The target is a bacterial tRNA-specific adenosine deaminase.

Target sequence: MSDEYYMSLAIEEAKKAADVNEVPVGAVIVYNDQVIAKCHNYKEHSNKTIAHAEILAIEKANCYFDSWYLNDCTLYVTLEPCMMCTGAIVQSRIKRVVFGAADSRWPGMSILLNDYTYNHEVELTSGVLKEECSSILSNYFRSKRRIC

Starting minibinder sequence: NSLEEELKKLPPGSPEYKAIKKRIKARKMIIEKLEAFLYNIRTGAMSKREAKRILKMHERIIRRHKFENDPDIIKLLRKIREAIAA

Backbone model:
């Protein structure tokens, strides 16, 4: 299946998050052409600072393998991972990350991976379905600005 | 041209080749982040006050990677400053 196909599944998760007033970020993890995790941001409902889509997806993949080791997995996420998630991704040994929208508010994974050396190299692909990924986030944040 | 042209002259796998590839990747990601920034300002997803603070972060990243004189980045920054001022 294509990167666009798997990103479309992450977009479905992002829309679920928007429907429940969570920041609309979705993530899927793929192993051997199988989706083994689909998650979305859940920080507000869980009251857990770390409940980003990527962290939840990594946890599900850890359960799938009964292991912390995800070295043959690809992570698809609708927004460029932040510093916290970049650390979790590197520690999990994920082989490849694909993201849709670049993060304009923070340096993000693209800069962090470029500027520093880590004990694991992650292949990074950007811009997959970025227009749809960007519009979901833009619509969400625009609606919140009108209230505040 | 110019980073891709430099890359062509170097043996793949050499330290110089790897350094130029890193600069090409950084340039691409900086441009993508600036495009996302402009999009968020124009669509109202980011207030102009917030954008003024975030612009300083982007300018710092551009300076650290020495892309201040890159014509595509200069053009994007101009559009961003215009969108903030509008």
């Amino acid at each position: 299946m294509s990167d666009e196909y798997y990103m479309s599944l992450a977009i479905e998760e992002a829309k679920k998050a928007a429907d429940v007033n969570e920041v609309p970020v979705g993530a899927v993890i793929v192993y051997n052409d199988q989706v083994i995790a689909k998650c979305h941001n859940y920080k507000e409902h869980s009251n857990k600072t770390i409940a980003h889509a990527e962290i939840l997806a990594i946890e599900k993949a850890n359960c799938y393998f009964d292991s912390w080791y995800l070295n043959d997995c690809t992570l698809y996420v609708t927004l460029e991972p932040c510093m916290m998630c970049t650390g979790a991704i590197v520690q999990s040994r994920i082989k490849r990350v694909v993201f849709g929208a670049a993060d304009s508010r923070w340096p993000g994974m693209s800069i962090l991976l470029n500027d520093y050396t880590y004990n694991h190299e992650v292949e990074l692909t950007s811009g997959v379905l970025k227009e749809e990924c960007s519009s979901i986030l833009s619509n969400y944040f625009r609606s919140k600005r009108r209230i505040c | 041209n110019s980073l891709e042209e430099e890359l062509k002259k170097l043996p793949p796998g050499s330290p110089e080749y790897k350094a130029i590839k890193k600069r090409i990747k950084a340039r691409k990601m900086i441009i993508e982040k600036l495009e996302a920034f402009l999009y968020n300002i124009r669509t109202g997803a980011m207030s102009k006050r917030e954008a003024k603070r975030i612009l300083k972060m982007h300018e710092r990243i551009i300076r650290r990677h020495k892309f201040e004189n890159d014509p595509d980045i200069i053009k994007l920054l101009r559009k961003i400053r215009e969108a903030i001022a509008a």

Every structure and outcome here was predicted by computation, and nothing was measured.

## Variant 1: Met29Phe

Met29Phe ranked higher than the starting design and became the incumbent. On the binder's second helix, methionine had rested against the target's Phe99, Ser110 and Ser126. Phenylalanine kept both serines and traded Phe99 for Leu124, so a broad, rigid ring probably fitted this patch better than a flexible chain.

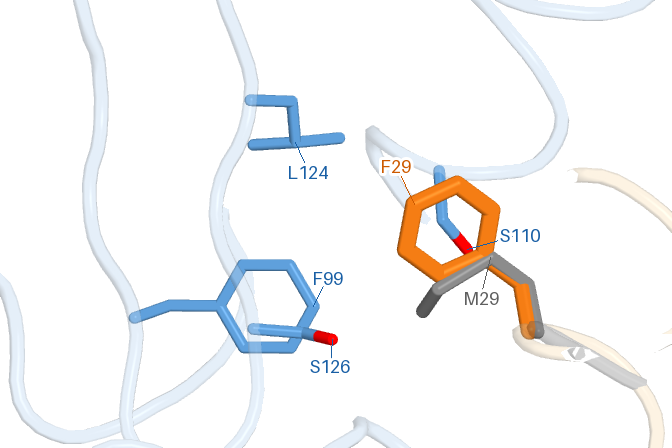
Met29Phe beside target Phe99, Ser110, Leu124 and Ser126, with the old side chain gray, the new one orange and target residues blue. These views use one predicted model apiece and draw its polar contacts as dashes; the description keeps to bonds found in a majority of the models.

## Variant 2: Ala45Asn/Ser47Gln

Predicted binding was weaker with Ala45Asn/Ser47Gln, both in the loop between binder helices 2 and 3. Asn45 merely repeated alanine's contacts with target Arg105 and Ser138, while Gln47 lost serine's faint touch on target Arg145. Binder Thr43 also lost its hydrogen bonds to target Ser138 and Arg142, which may have outweighed a new bond from binder Tyr39 to that serine.

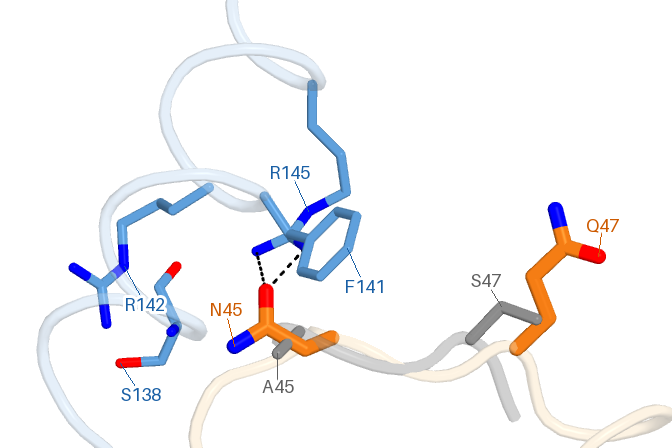
Ala45Asn/Ser47Gln with target Ser138, Phe141, Arg142 and Arg145.

## Variant 3: Phe29Met/Phe37Leu/Tyr39Phe

Phe29Met/Phe37Leu/Tyr39Phe, all on helix 2, ranked below the incumbent. Leu37 still met target Ser104, and Phe39 still met target Ser134 and Ser138, but Met29 went back from the target's Leu124 to its Phe99. Undoing the earlier gain was the likeliest cause, although binder Ala45 also lost its backbone hydrogen bond to target Arg105.

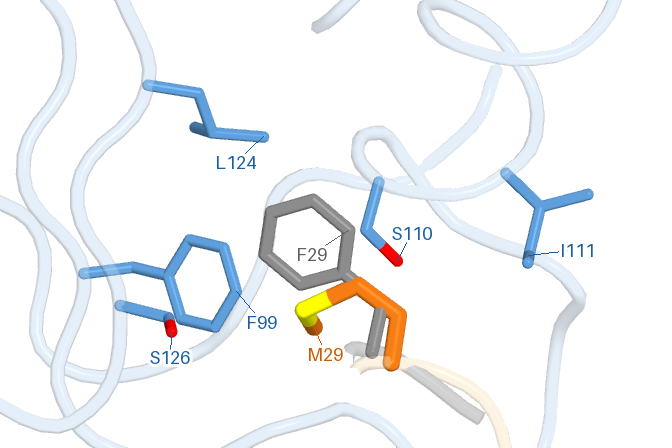
Phe29Met among target Phe99, Ser110, Leu124 and Ser126.

## Variant 4: Glu32Asn/Ala36Tyr/Glu50Tyr

Glu32Asn/Ala36Tyr/Glu50Tyr ranked far worse, and the binder could not be placed reliably on the target. In the incumbent, Glu32 hydrogen-bonded to target Ser126, Ala36 sat against target Ala102, and Glu50 on helix 3 formed a salt bridge with target Arg105. Tyrosine may have been too large for alanine's space, but no swap could be blamed individually.

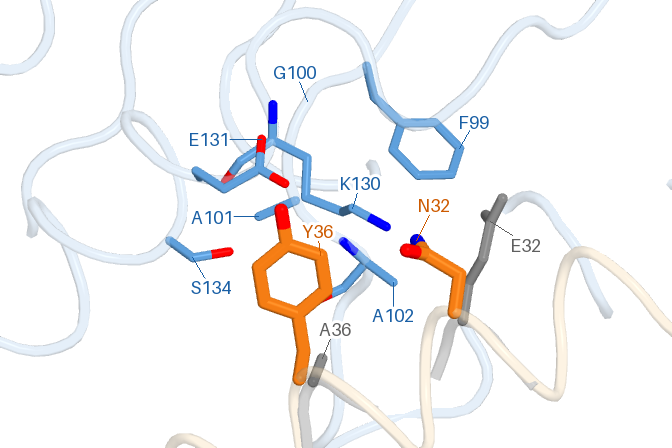
Ala36Tyr and Glu32Asn laid onto the earlier design's pose, near target Phe99, Ala102 and Lys130.

## Variant 5: Phe29Gln/Ile30Met/Met57Arg

Phe29Gln/Ile30Met/Met57Arg was predicted to weaken binding greatly, and left no trustworthy bound arrangement. Binder Ile30 had only grazed target Ile111, whereas Met57 on helix 3 had lain across target Arg105, Trp106 and Pro107. Losing the ring at binder position 29 and bringing a positive charge near the target's arginine were both plausible costs.

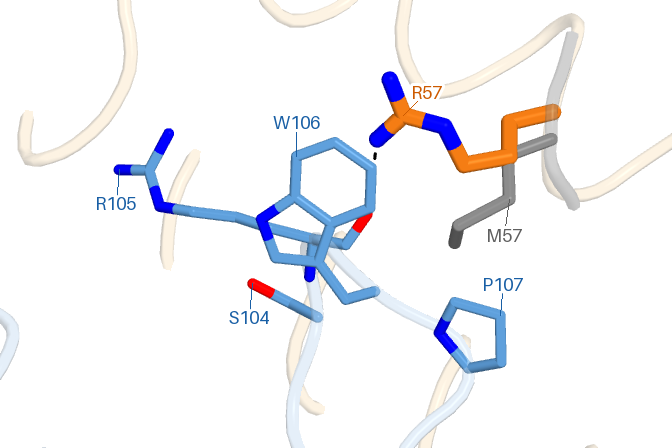
Met57Arg with target Ser104, Arg105, Trp106 and Pro107.

## Variant 6: Ile54Tyr/Arg64Asn/His65Asn

The helix 3 swaps Ile54Tyr/Arg64Asn/His65Asn left the ranking about level and were not kept. Tyr54 touched target Arg105 as isoleucine had. The salt bridge from binder Arg64 to target Asp115 vanished, and position 65 moved its hydrogen bond from that aspartate to target Asn114. Binder Glu50 lost its bridge to target Arg105 too, suggesting that neither charge pair was essential.

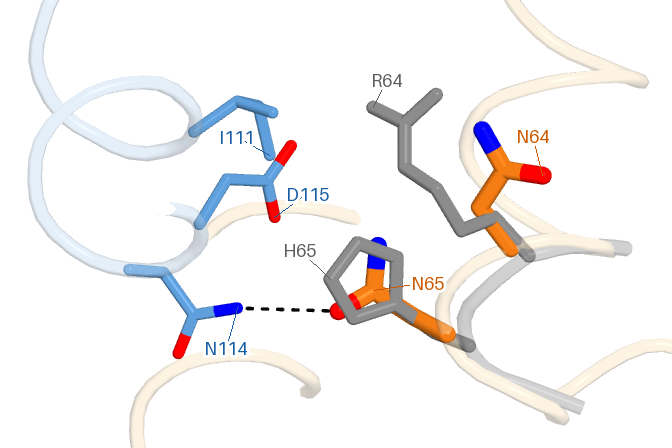
His65Asn and Arg64Asn near target Ile111, Asn114 and Asp115.

## Variant 7: Ser47Gly

Ser47Gly made no real difference to predicted binding, so the incumbent stayed. Serine and glycine alike only brushed target Arg145, so this loop side chain apparently contributed little. Binder Phe29 lost its contact with target Ser126 at no evident cost.

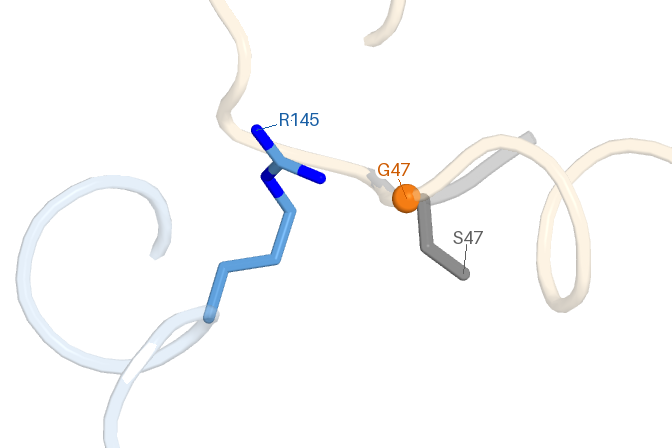
Ser47Gly beside target Arg145.

## Variant 8: Lys22Met/Lys33Arg/Phe37Leu

With Lys22Met/Lys33Arg/Phe37Leu on helix 2, the design ranked lower. Met22 could not make lysine's hydrogen bond to the backbone of target Asn114. Arg33 kept the salt bridge to target Glu80 and the bonds to the target backbone at Asp103 and Trp106, but not at Pro107. Leu37 stayed against target Ser104, while binder Met57 and Ile61 came away from target Arg105 and Pro107, respectively. Any of these losses could have mattered.

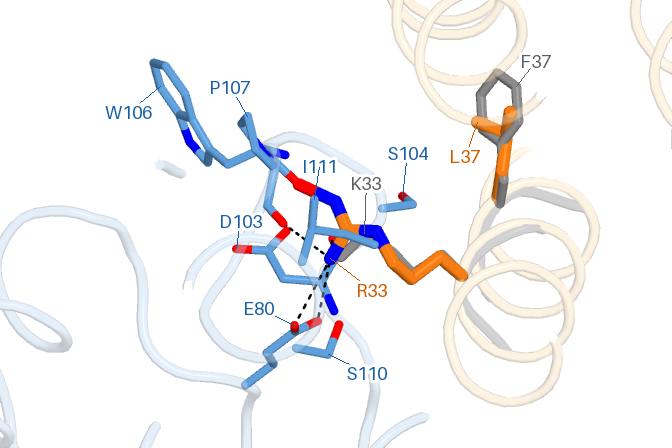
Lys33Arg and Phe37Leu with target Glu80, Asp103, Ser104, Trp106 and Pro107.

## Variant 9: Tyr39Phe

On its own, Tyr39Phe ranked about even with the incumbent and was not adopted. The ring still lay along target Ser134 and Ser138 and also reached Ser135 on the same helix. The hydroxyl thus seemed dispensable, making this swap an unlikely cause of the drop in variant 3.

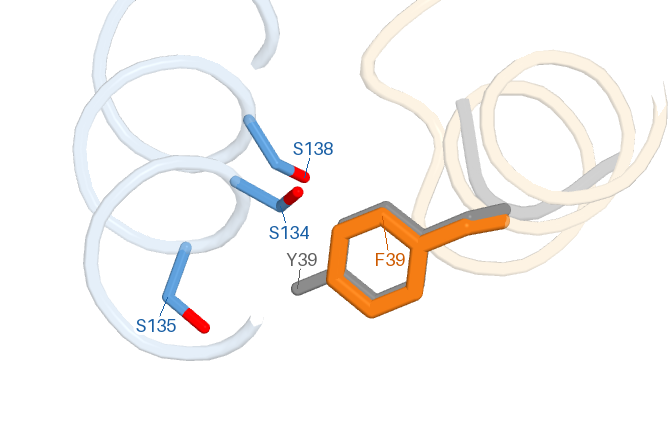
Tyr39Phe against target Ser134, Ser135 and Ser138.

## Variant 10: Asn40Phe/Ile54Val

Asn40Phe/Ile54Val was predicted to strengthen binding, and both swaps were carried forward. On helix 2, Asn40 had hydrogen-bonded to target Ser104, whereas phenylalanine settled among target Arg105, Leu137, Ser138 and Phe141. Val54 preserved isoleucine's contact with target Arg105. Burying a ring against a partly hydrophobic surface was the more obvious explanation, though neither swap was tested alone.

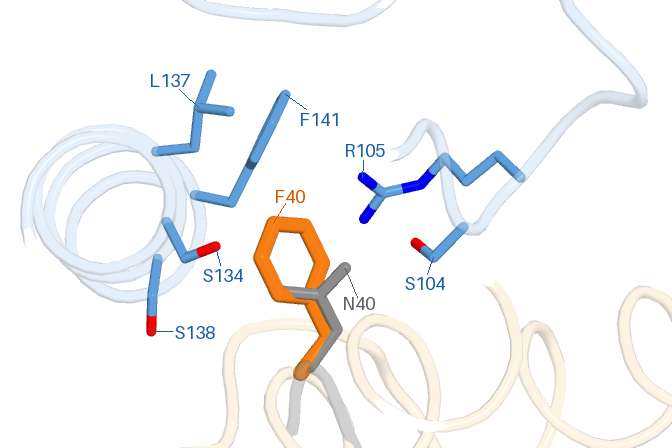
Asn40Phe among target Ser104, Arg105, Leu137, Ser138 and Phe141.

## Variant 11: Ala26Phe/Lys33Arg/Phe37Met

Ala26Phe/Lys33Arg/Phe37Met, all on helix 2, ranked better and took over as the incumbent. Ala26 had scarcely reached target Asn114, but phenylalanine covered both it and target Ile111. Arg33 retained lysine's salt bridge and all its bonds to the target backbone, adding contact with target Ala102 and Ser104. Position 37 remained marginal.

Elsewhere, binder Lys25 and Arg53 gained hydrogen bonds to the target backbone, and binder Lys22 lost its own. Extra buried surface probably helped, but Lys33Arg had also appeared in lower-ranked variant 8, so arginine could not be credited by itself.

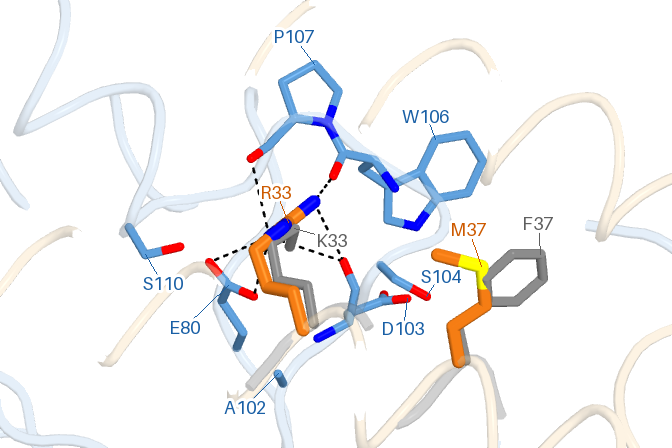
Lys33Arg and Phe37Met with target Glu80, Ala102, Asp103, Ser104, Trp106 and Pro107.

## Variant 12: Phe26Thr/Ala45Tyr/Met57Trp

Predicted binding became far weaker with Phe26Thr/Ala45Tyr/Met57Trp. Thr26 hydrogen-bonded to target Asn114 but gave up target Ile111, while Trp57 kept methionine's partners. Tyr45 reached target Arg105, Leu137 and Phe141, and binder Phe40 lost its hold on target Leu137 and Ser138. The bulky loop residue may have crowded that ring out, compounding the loss of the ring at position 26.

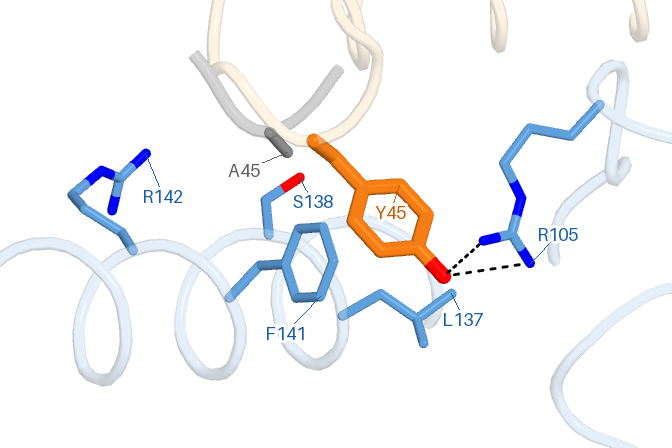
Ala45Tyr near target Arg105, Leu137, Ser138 and Phe141.

## Variant 13: Ala45Ser

Ala45Ser left predicted binding essentially unchanged, and alanine was retained. Serine sat against target Ser138 just as alanine had, consistent with a site that accepts small side chains. The hydrogen bond to that target residue passed from binder Thr43 to binder Tyr39, apparently an even trade.

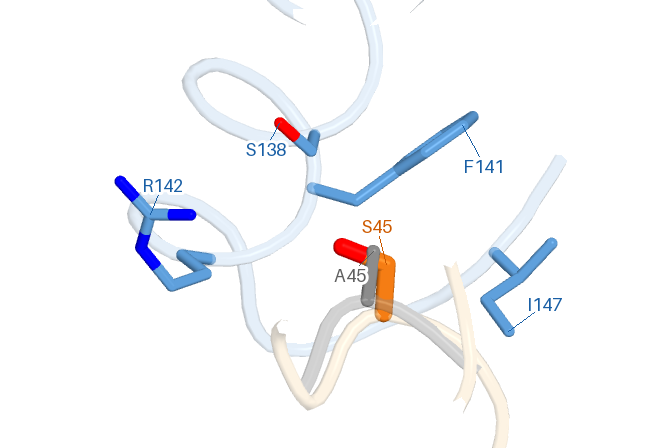
Ala45Ser beside target Ser138, Phe141 and Arg142.

## Variant 14: Lys25Tyr/Arg33Trp/His58Asn

Lys25Tyr/Arg33Trp/His58Asn ranked far lower. Trp33 touched target Ile111 and hydrogen-bonded to target Ser110, but forfeited the bridge to target Glu80 and the bonds to the target's Asp103, Trp106 and Pro107. Tyr25 and Asn58 lost steady contact with target Leu124 and Ser104, respectively. Position 33 was the chief suspect, since a neutral ring cannot replace a cation that pairs with an acid and backbone carbonyls.

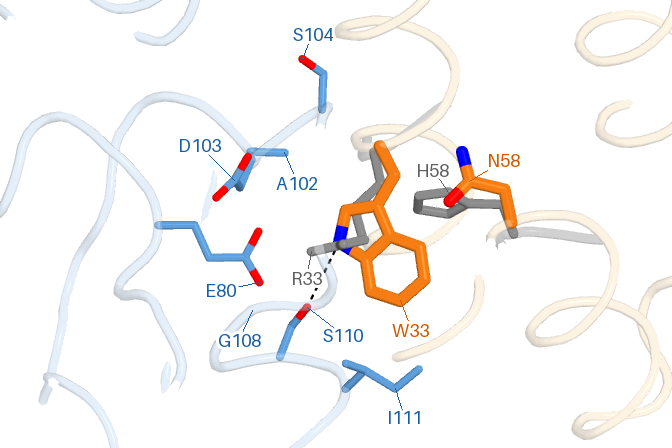
Arg33Trp and His58Asn with target Glu80, Asp103, Ser104, Ser110 and Ile111.

## Variant 15: Arg53Gln/Val54Asp/Met57Tyr

On helix 3, Arg53Gln/Val54Asp/Met57Tyr was predicted to weaken binding. Gln53 dropped arginine's bond to the backbone of target Arg105, and Tyr57 held target Pro107 but lost the adjacent Trp106. Asp54 replaced valine's nonpolar contact with a hydrogen bond to the same target residue, Ser104, which may not have repaid the cost of partly burying a charge.

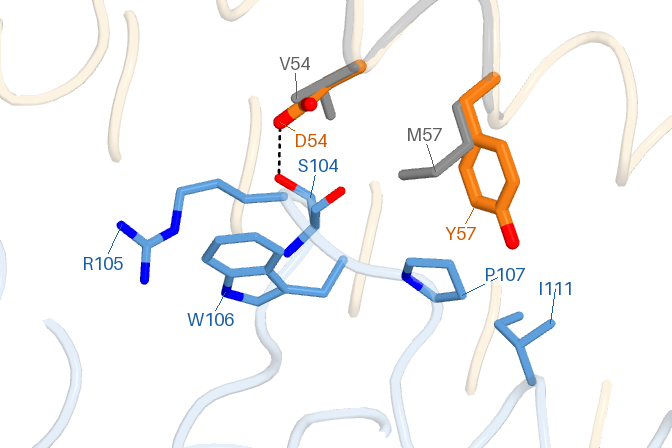
Met57Tyr and Val54Asp along target Ser104, Arg105, Trp106 and Pro107.

## Variant 16: Phe29Met/Glu32Trp/Arg33Thr

Phe29Met/Glu32Trp/Arg33Thr ranked much worse than the incumbent. Trp32 spread over the target from Phe99 to Ala102 and onto Ser126, Gly127 and Lys130. However, short Thr33 lost arginine's whole polar network, Met29 lost target Leu124, and binder Glu35 lost its salt bridge to target Lys130. The wider footprint apparently could not compensate.

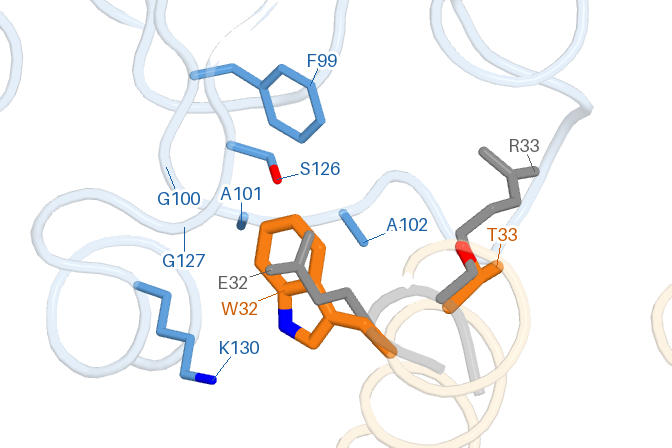
Glu32Trp and Arg33Thr with target Phe99, Ala102, Ser126 and Lys130.

## Variant 17: Lys25Leu

The ranking held roughly steady with Lys25Leu, which was not kept. Leucine lost the hydrogen bond to the backbone of target Leu124, while binder Lys28 gained one to the backbone of target Ser126. The original bond therefore looked minor or replaceable, and its loss was unlikely to explain variant 14.

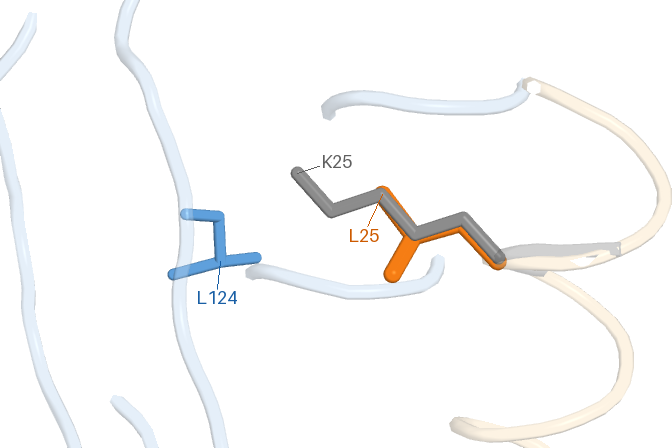
Lys25Leu next to target Leu124.

## Variant 18: Glu32Tyr/Thr43Val/Met57Leu

Glu32Tyr/Thr43Val/Met57Leu gave weaker predicted binding. Tyr32 covered much the same surface as tryptophan had and bonded to the backbone of target Gly100, but glutamate's bond to target Ser126 was gone, and binder Glu35 again lost its bridge to target Lys130. Val43 lacked the hydroxyl that had engaged target Ser138, though binder Tyr39 stepped in, and Leu57 lost target Pro107. The cost may have been spread across these changes.

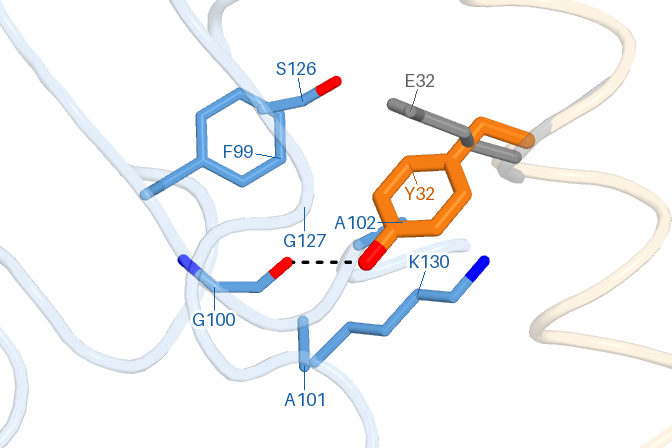
Glu32Tyr among target Phe99, Gly100, Ala102, Ser126 and Lys130.

## The best design and what the predictions favor

Variant 11 was the best overall. It carried Ala26Phe/Met29Phe/Lys33Arg/Phe37Met/Asn40Phe/Ile54Val, ranked far above the starting design and had a confidently predicted interface.

Final sequence: NSLEEELKKLPPGSPEYKAIKKRIKFRKFIIERLEAMLYFIRTGAMSKREAKRVLKMHERIIRRHKFENDPDIIKLLRKIREAIAA

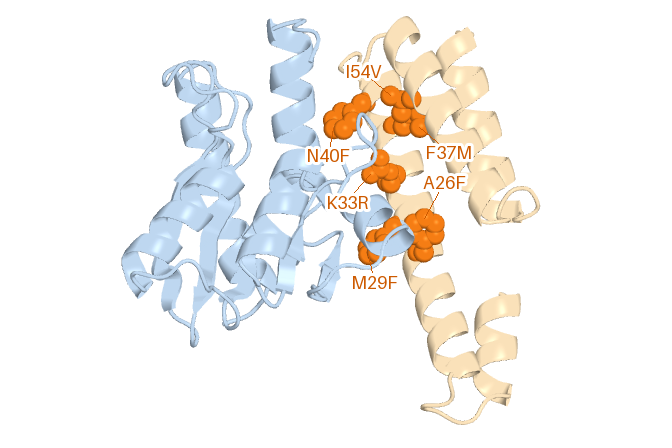
The whole final complex, with the target pale blue, the binder pale orange and side chains that differ from the start as orange spheres.

The predictions favored a binder whose second helix presents a long, positively charged side chain flanked by aromatic rings. Arginine or lysine at position 33 reached target Glu80 and the backbone of the target's Asp103 to Pro107 loop. Phenylalanines at binder positions 26, 29 and 40 covered the target around Ile111, Leu124 and Leu137, respectively, although only the benefit at 29 was isolated. At position 39, either tyrosine or phenylalanine served.

Around that core, the favored pattern was small residues at binder positions 36 and 45, glutamates at 32 and 35 facing target Ser126 and Lys130, and a hydroxyl near target Ser138. On helix 3, it was an uncharged, hydrophobic residue at 54 and methionine at 57 against the target loop. Binder positions 25, 47, 64 and 65 tolerated some change.

The predictions argued against removing the charge at 33, giving up the rings at 26 or 29, adding bulk at 36 or 45, and placing charges at 54 or 57, though these warnings came mostly from combined swaps. Large aromatics at 32 touched more of the target but appeared only in lower-ranked variants, so added surface is best weighed against the interactions lost with it.